# Fitting a nanobody to a phage transcriptional protein

A site that mixes greasy side chains with glutamines, and helices with loops, poses an awkward chemical problem. A binder must cover the nonpolar patches while replacing the hydrogen bonds that buried polar groups would otherwise make to water. The target here was a phage transcriptional protein from Gammaproteobacteria, possibly a single domain of it.

Target sequence: MTAQPTQINLLNHHAAKRLRQLREQMALSRPKFADLLGIPPTTIKNYELGYREIGGGLFLLIANHPDLKQHIDWLLTGQAPSQIAEA

Starting nanobody: QVQLVESGGGLVQAGGSLRLSCAASGFKYGPFEMAWFRRAPGKEREFVAAISLLEDTTYYADSVKGRFTISRDHAKNTVSLQMNSLRPEDTAVYYCAAAEKLITYVPRPEKYDYWGQGTRVTVSA

Backbone model:
Amino acid sequence: MTAQPTQINLLNHHAAKRLRQLREQMALSRPKFADLLGIPPTTIKNYELGYREIGGGLFLLIANHPDLKQHIDWLLTGQAPSQIAEA
Amino acid sequence: QVQLVESGGGLVQAGGSLRLSCAASGFKYGPFEMAWFRRAPGKEREFVAAISLLEDTTYYADSVKGRFTISRDHAKNTVSLQMNSLRPEDTAVYYCAAAEKLITYVPRPEKYDYWGQGTRVTVSA
């Protein structure tokens, strides 16, 4: 396996952690979360545990899902949409 | 059917402590934002504290910072408000609120879809 850029590995690690946080906050098992997205449960497991880099298809499915799309920015960047500094 | 049930209110002397709890049930995908608001007699409902449940990020009204702590119990799906160094001006009905949508920094009451019935807190001089 060729070396991967350290930045991409770190970004994927944090995204995988956020993916698990979202699923657990929704009170969904991996099979139920996978079923909601129409993908195999093993794909969710591999992404959450860092066995594979998260594929862009997962983010596309989330971004286009009516119950999940609000989370896409946070999943990608860790930035909550609610924080606006005010004077 | 979504339900929020507050508990832990009561009468306490100034300087004392109370712990409020809010049990949440009936969410399809669970709440993502929870907050405490309060309403004193003759006043409008005001923000007290909020927690974003994905990261357990907390926010407080200036009037309660350093005295109140919002937290959640992952195992019981409850959110609590620990109120220390209570003052007579903290006297109010305290409401638990929840949203299934993410909320902007300004936690106004209209941003929350679900509300509990409230629990009364009275702080005597």

All structures and binding effects described here were computed, and none was measured. Residues are numbered sequentially along each chain, without an antibody numbering scheme. Mutations always refer to the binder, whose recognition loops are CDR1, CDR2 and CDR3. Each mutant was made from, and compared with, the best design so far. Initially that was the starting nanobody, which could not be placed confidently on the target.

## The CDR1 and CDR2 loops

The mutation p.Leu53Thr, in CDR2, was expected to reduce affinity. It exchanged a hydrophobic side chain for a shorter one that branches near the backbone and carries a hydroxyl. Neither version had a reliable binding geometry, so no particular contact could be blamed.

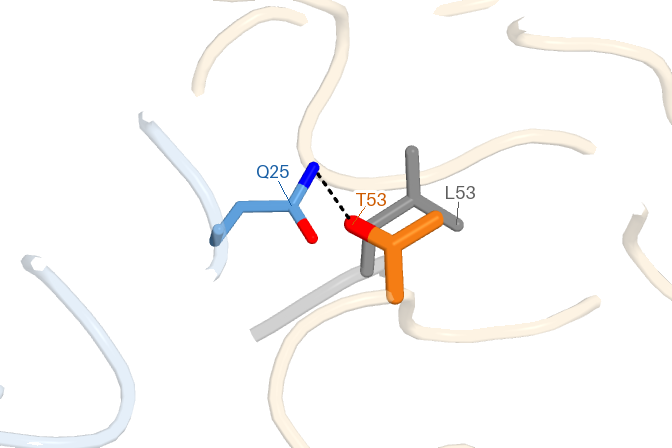
The p.Leu53Thr site, with the old side chain in gray, the new one in orange and target Gln25 in blue. These views use one predicted model apiece and draw its polar contacts as dashes; the description keeps to bonds found in a majority of the models.

For p.Leu53Tyr, the predicted effect was negative. Tyrosine offered a large ring with a polar tip, but the binder's placement stayed uncertain. With both a smaller and a larger replacement disfavored, size alone seemed an unlikely explanation.

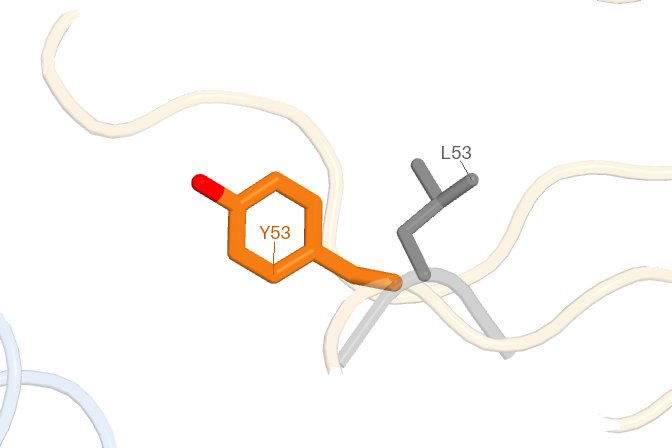
The p.Leu53Tyr site, with the old binder laid onto the new pose and no target residue near enough to draw.

In CDR1, p.Pro31Ala was predicted to destabilize the complex. Proline's ring restricts the backbone, so alanine may have loosened the loop, although there was no trustworthy pose against which to check that inference.

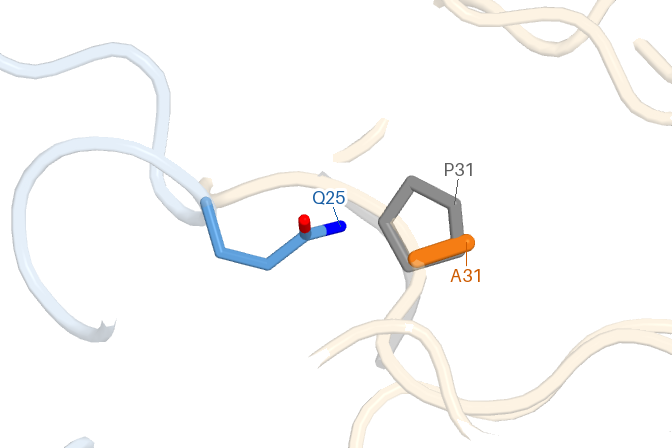
The p.Pro31Ala mutation beside target Gln25.

The CDR2 pair p.Leu54Gln + p.Tyr59Thr had a negative predicted effect. One mutation turned a hydrocarbon side chain into an amide and the other removed an aromatic ring. Both gave up nonpolar surface, but the interface remained undefined and their contributions could not be separated.

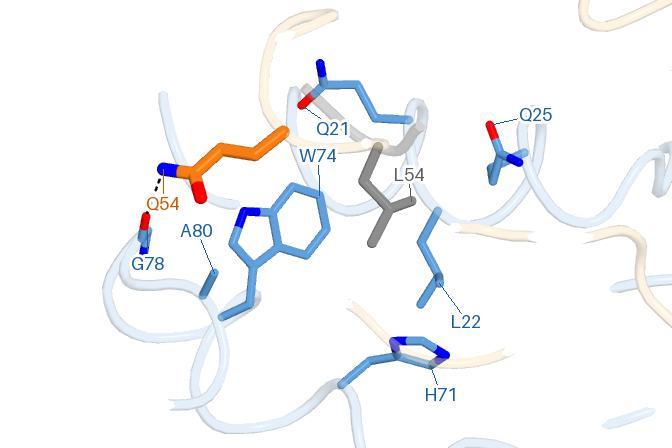
The p.Leu54Gln mutation among target Gln21, Leu22, Gln25, His71 and Trp74.

Combining p.Phe32Gly + p.Leu54Ala was expected to reduce affinity. Glycine removed a CDR1 side chain and freed the backbone, while alanine cut a CDR2 leucine to a methyl. Less material for packing was a plausible cause, though no dependable contacts supported it.

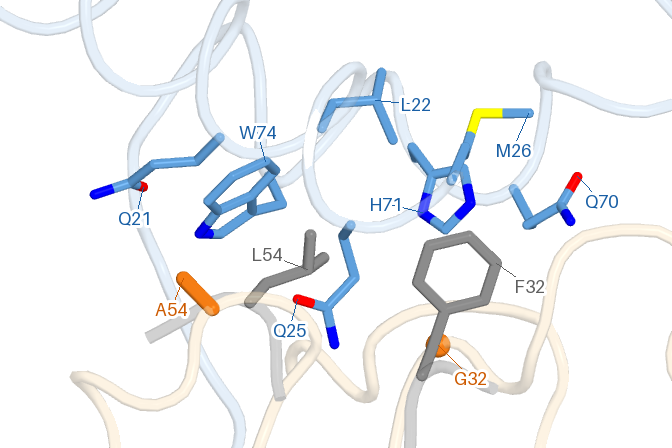
The p.Phe32Gly + p.Leu54Ala mutations with target Leu22, Gln25, Met26, His71 and Trp74.

The mutant p.Phe32Tyr + p.Leu53Asn was predicted to destabilize the complex. These replacements roughly preserved size while adding polar groups, which are costly to bury without partners. Whether that cost applied was unclear, since the pose was unresolved. The starting nanobody remained the best design so far.

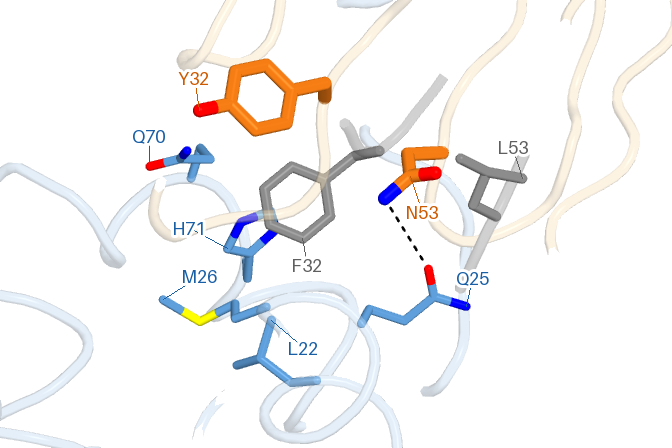
The p.Phe32Tyr + p.Leu53Asn mutations with target Leu22, Gln25, Met26, Gln70 and His71.

## CDR3 and its neighbors, around target Gln70 and the C-terminal tail

In CDR3, p.Glu100Asp was expected to enhance affinity greatly. The nanobody now adopted a credible pose, in which its Asp100 made a backbone hydrogen bond to target Gln70. Aspartate keeps glutamate's charge but is one methylene shorter. Because the contact used the binder's backbone, the shorter side chain may have helped indirectly, by favoring a suitable loop shape. This mutant became the best design so far, and Asp100 was carried forward.

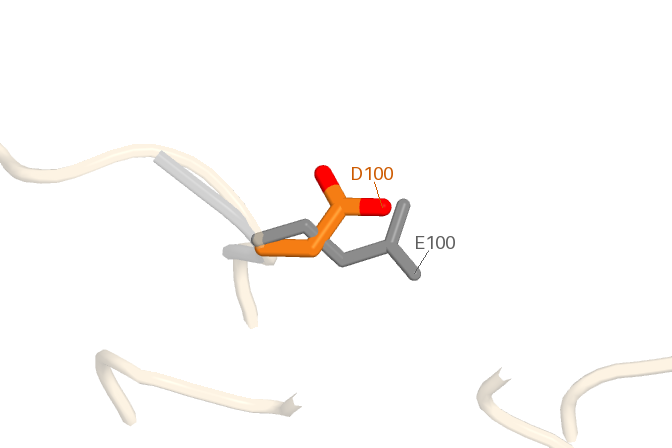
The p.Glu100Asp site, with no target residue close enough to be drawn.

With p.Pro31Tyr + p.Tyr59Gly, the predicted effect was strongly negative. Binder Pro31 had made a backbone hydrogen bond to target Gln25, while binder Tyr59 had hydrogen-bonded to the backbone of target Ser82 and rested against Ile84 in the same tail. The mutant could no longer be placed reliably. It altered footholds on both a helix and the tail, and either change might have been responsible.

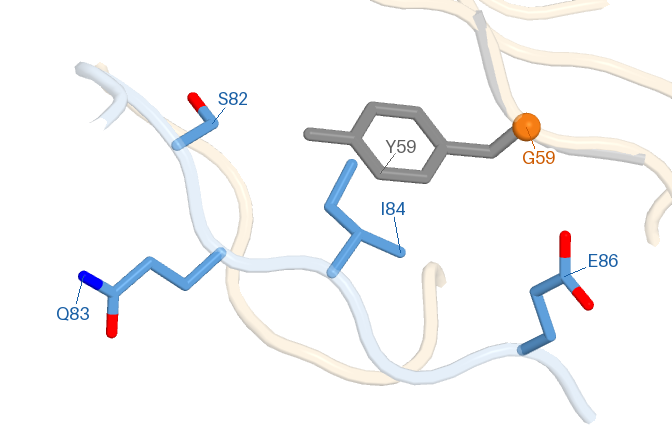
The p.Tyr59Gly mutation, laid onto the earlier pose, with target Ser82, Gln83, Ile84 and Glu86.

The CDR3 mutation p.Tyr105Arg was predicted to destabilize the complex. Tyrosine had formed a backbone-to-backbone hydrogen bond with target Gln83, whereas arginine found no lasting partner. The pose shifted, binder Glu33 lost its hydrogen bond to target Ser82, and binder Leu102 lost its backbone bond and packing with target Gln70. Trading a flat ring for a flexible cation thus appeared to disturb contacts well beyond the mutated position.

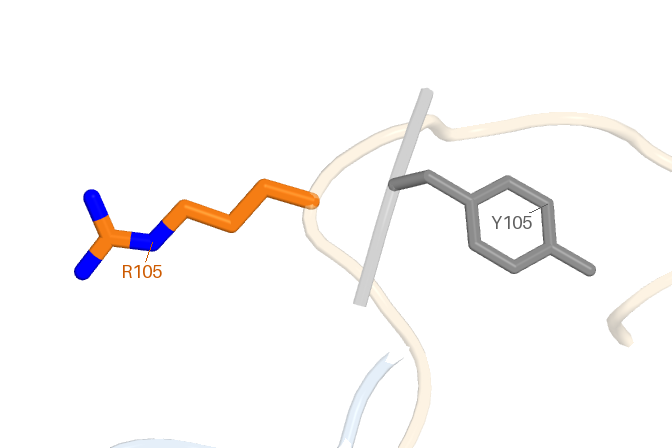
The p.Tyr105Arg site, with the old binder laid onto the new pose and no target residue within drawing range.

At the same position, p.Tyr105Phe was expected to reduce affinity. Phenylalanine lacks only the hydroxyl, yet it merely grazed target Gln83 and Ile84, and the backbone bond was gone. The whole tyrosine side chain may have helped position this stretch of CDR3, a reminder that backbone contacts can depend on residue identity.

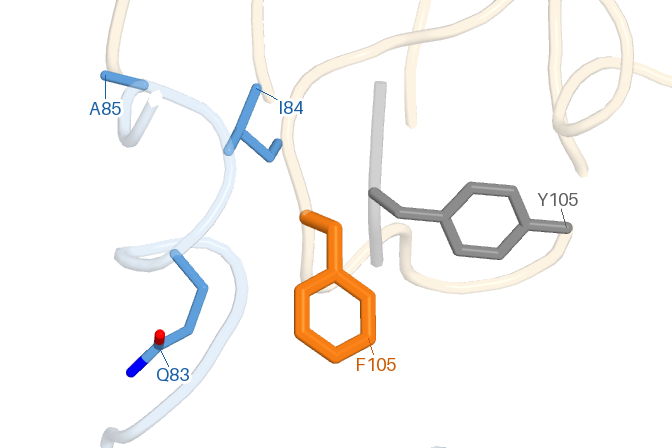
The p.Tyr105Phe mutation beside target Gln83, Ile84 and Ala85.

Together, p.Leu54Glu + p.Tyr105Thr were predicted to destabilize the complex severely. Binder Leu54 had nestled against target Leu22, Gln25, Trp74 and Pro81, and binder Tyr105 had bonded to the backbone of target Gln83. No convincing pose survived. A carboxylate would probably be costly to bury in the leucine's largely nonpolar surroundings, but the tyrosine was already sensitive to replacement, so glutamate could not take all the blame.

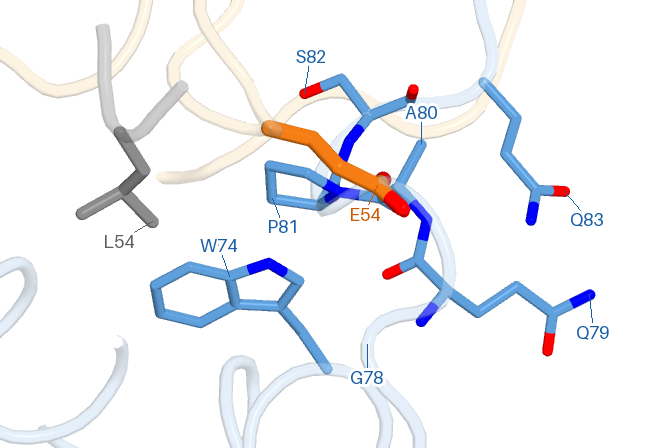
The p.Leu54Glu mutation, laid onto the earlier pose, with target Trp74, Ala80, Pro81 and Ser82.

For p.Leu102Lys, in CDR3, the predicted effect was large and negative. Lysine kept the backbone hydrogen bond to target Gln70 but lost leucine's packing against that residue and target Pro81. Neighboring binder Ile103 also lost its backbone bond to target Ser82. A slender, charged chain was apparently a poor substitute for a branched hydrocarbon here.

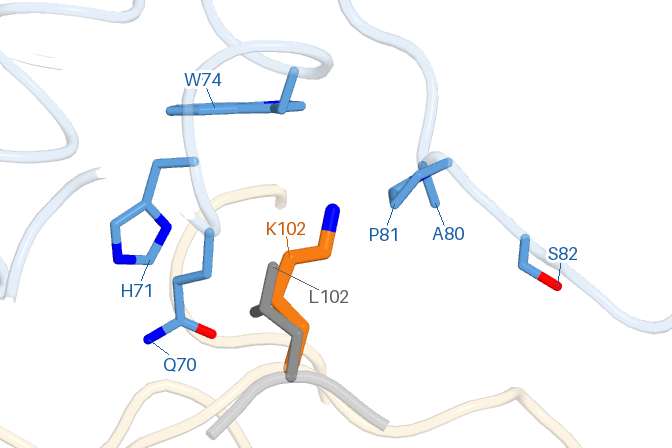
The p.Leu102Lys mutation among target Gln70, His71, Trp74, Pro81 and Ser82.

The mutant p.Leu102Val was expected to reduce affinity. Valine held no persistent contact with the target, the pose moved, and binder Glu33 and Ile103 lost their hydrogen bonds to target Ser82. Read alongside lysine, this suggested that the position needed both nonpolar character and leucine's reach.

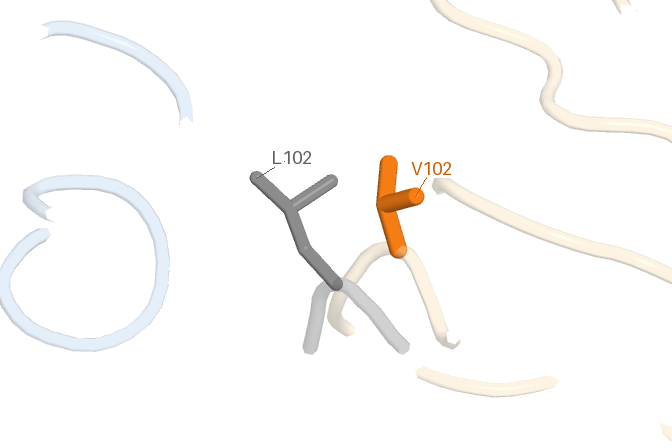
The p.Leu102Val site, with the old binder laid onto the new pose and no target residue near enough to show.

## The binder's loops across the target's helices and tail

Back in CDR2, p.Leu53Gln was predicted to destabilize the complex greatly. Leucine had only brushed target Gln25, yet with glutamine the binder's placement became uncertain. So light a contact did not explain the result. Since every replacement at this position had added a polar group and appeared in a disfavored mutant, leucine may have supported the loop's own structure.

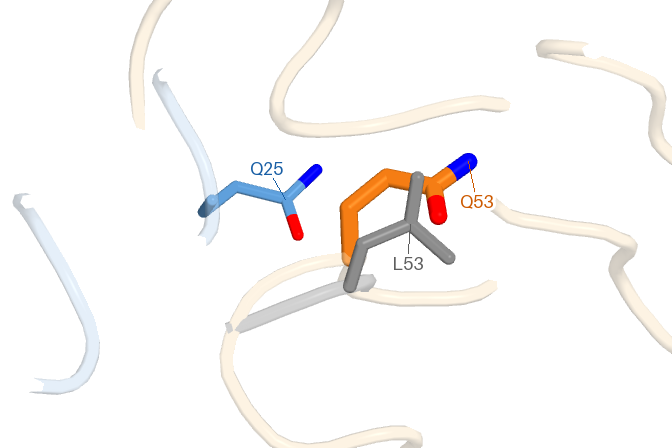
The p.Leu53Gln mutation beside target Gln25.

The pair p.Leu54Ile + p.Tyr105Phe had a strongly negative predicted effect. Isoleucine lay against target Gln21, Leu22, Gln25 and Trp74 and made a backbone hydrogen bond to Gln21, but lacked leucine's contact with target Pro81. Phenylalanine had no stable partner. In the shifted pose, binder Leu102 gained packing against target Trp74, while binder Tyr29 left target Leu36 and binder Glu33 and Asp100 lost their bonds to target Ser82 and Gln70, respectively. Local gains seemed to be outweighed by losses across the interface.

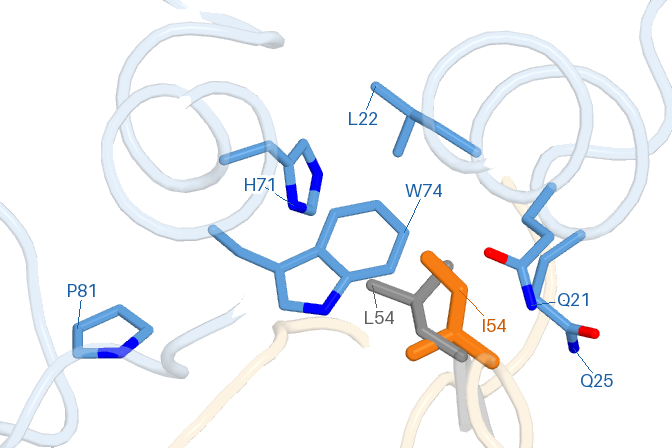
The p.Leu54Ile mutation among target Gln21, Leu22, Gln25, His71, Trp74 and Pro81.

In CDR3, p.Thr104Ser left predicted affinity essentially unchanged. Threonine had made glancing contact with target Gln83 and Ile84, and serine skimmed only Gln83. The missing methyl group evidently contributed little. The mutation was not carried forward.

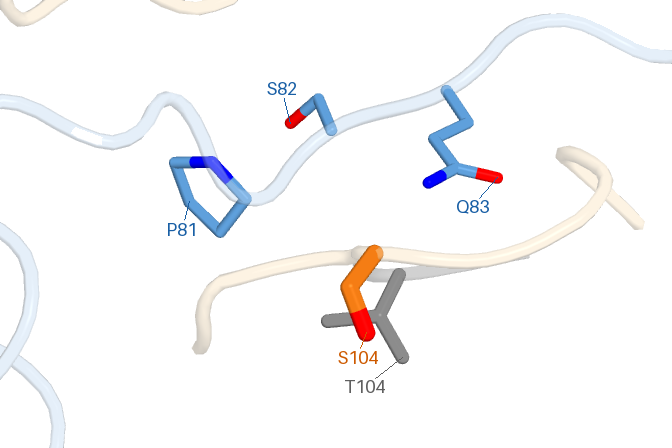
The p.Thr104Ser mutation near target Pro81, Ser82 and Gln83.

Spanning CDR1 and CDR2, p.Glu33Ile + p.Ser52Arg was predicted to stabilize the complex substantially. Both original residues had hydrogen-bonded to target Ser82. Isoleucine made no consistent target contact, while arginine lay against target Pro81, showing that a charged residue can also supply packing surface. Binder Leu54 gained packing with target Gln21 and His71, as did binder Glu55 with target Ala80.

In exchange, binder Glu55 lost its hydrogen bond to target Trp74, binder Leu102 its packing with target Gln70, and binder Ile103 its backbone bond to target Ser82. Hydrogen bonds compete with water, so the new packing may have been worth more than they were. Neither mutation was tested alone, and both were carried forward in the new best design so far.

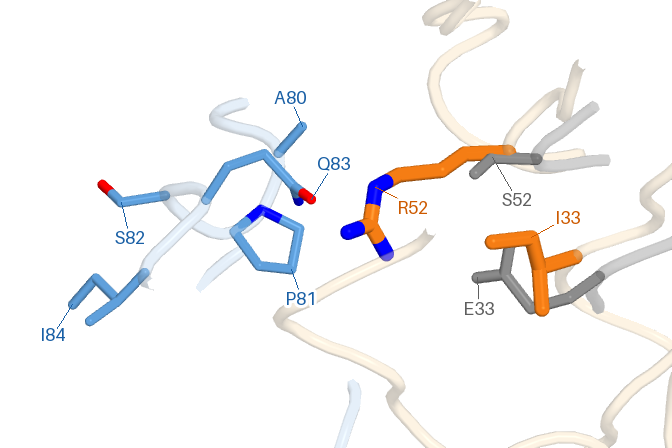
The p.Glu33Ile + p.Ser52Arg mutations with target Ala80, Pro81, Ser82, Gln83 and Ile84.

The mutant p.Leu54Phe + p.Arg108Asn was expected to reduce affinity sharply. Binder Leu54 had fitted among target Gln21, Leu22, Gln25, His71 and Trp74, while Arg108 in CDR3 had leaned on target Glu86 and hydrogen-bonded to its backbone. Afterward, no binding geometry could be trusted. The rigid ring may have been too bulky, asparagine too short, or both.

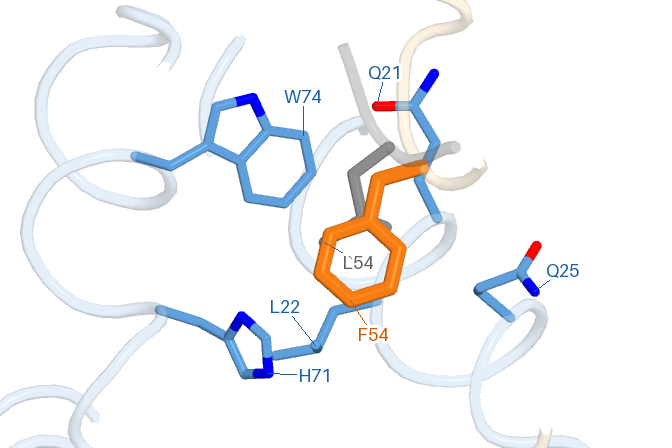
The p.Leu54Phe mutation among target Gln21, Leu22, Gln25, His71 and Trp74.

For p.Phe32Ser + p.Tyr105Phe, the predicted effect was strongly negative. Binder Phe32 had covered target Gln25, Met26 and His71, whereas serine scarcely reached target Gln70, and binder Pro31 lost its backbone bond to target Gln25. Binder Phe105 retained tyrosine's packing against target Ile84 and Ala85 and extended it to Glu86. Binder Glu55 gained packing with target Pro81, and binder Thr104 gained packing and a backbone-to-backbone bond with target Ile84. Losing the CDR1 ring plausibly outweighed these additions, although p.Tyr105Phe had been unfavorable alone in an earlier background.

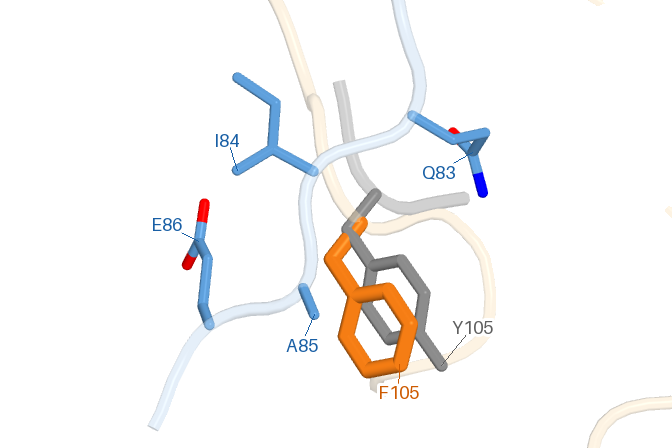
The p.Tyr105Phe mutation beside target Gln83, Ile84, Ala85 and Glu86.

## The whole interface

The best design overall carried p.Glu33Ile + p.Ser52Arg + p.Glu100Asp. It had a confidently modelled interface and was expected to bind far better than the starting nanobody.

Final sequence: QVQLVESGGGLVQAGGSLRLSCAASGFKYGPFIMAWFRRAPGKEREFVAAIRLLEDTTYYADSVKGRFTISRDHAKNTVSLQMNSLRPEDTAVYYCAAADKLITYVPRPEKYDYWGQGTRVTVSA

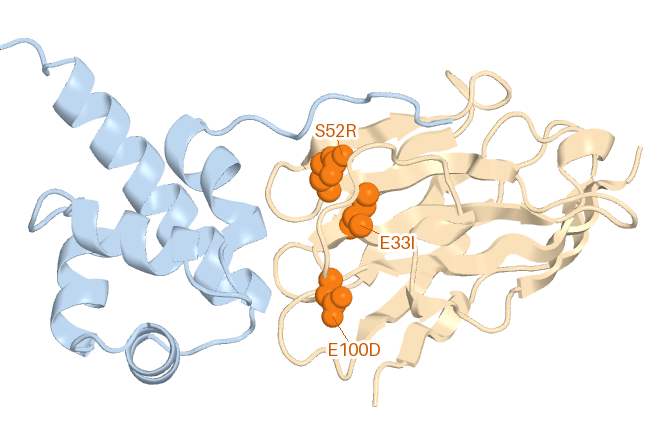
The final complex, with the target in pale blue, the binder in pale orange and the side chains from p.Glu33Ile + p.Ser52Arg + p.Glu100Asp as orange spheres.

The predictions favored nonpolar cover for the target's helices and adjoining loops. Binder Tyr29 lay against target Met26, Leu28, Leu36 and Asp67, aromatic binder Phe32 against target Gln25, Met26 and His71, and binder Leu54 in the patch around target Leu22 and Trp74. Target Gln25 also received hydrogen bonds from the binder's Pro31 backbone and framework residues Arg72 and Asn77.

In CDR3, they favored the shorter acid at position 100, leucine at 102 and tyrosine at 105. Backbone hydrogen bonds tied binder Asp100 and Leu102 to target Gln70, and binder Thr104 and Val106 to target Gln83. Binder Arg108 and Lys111 met target Glu86, the lysine through a salt bridge that no mutant probed. Binder Ile33 and Arg52 were favored as a pair, with the arginine joining Leu102 against target Pro81.

The predictions argued against polar replacements at binder position 53, a charged or shorter residue at 102, and giving up Pro31 or Tyr105. Changes to binder Phe32, Leu54, Tyr59 and Arg108 were also disfavored, though only tested in combinations. Overall, they favored closely fitted hydrophobic side chains on the target's helices, with a CDR3 shaped to offer its backbone to the target's glutamines.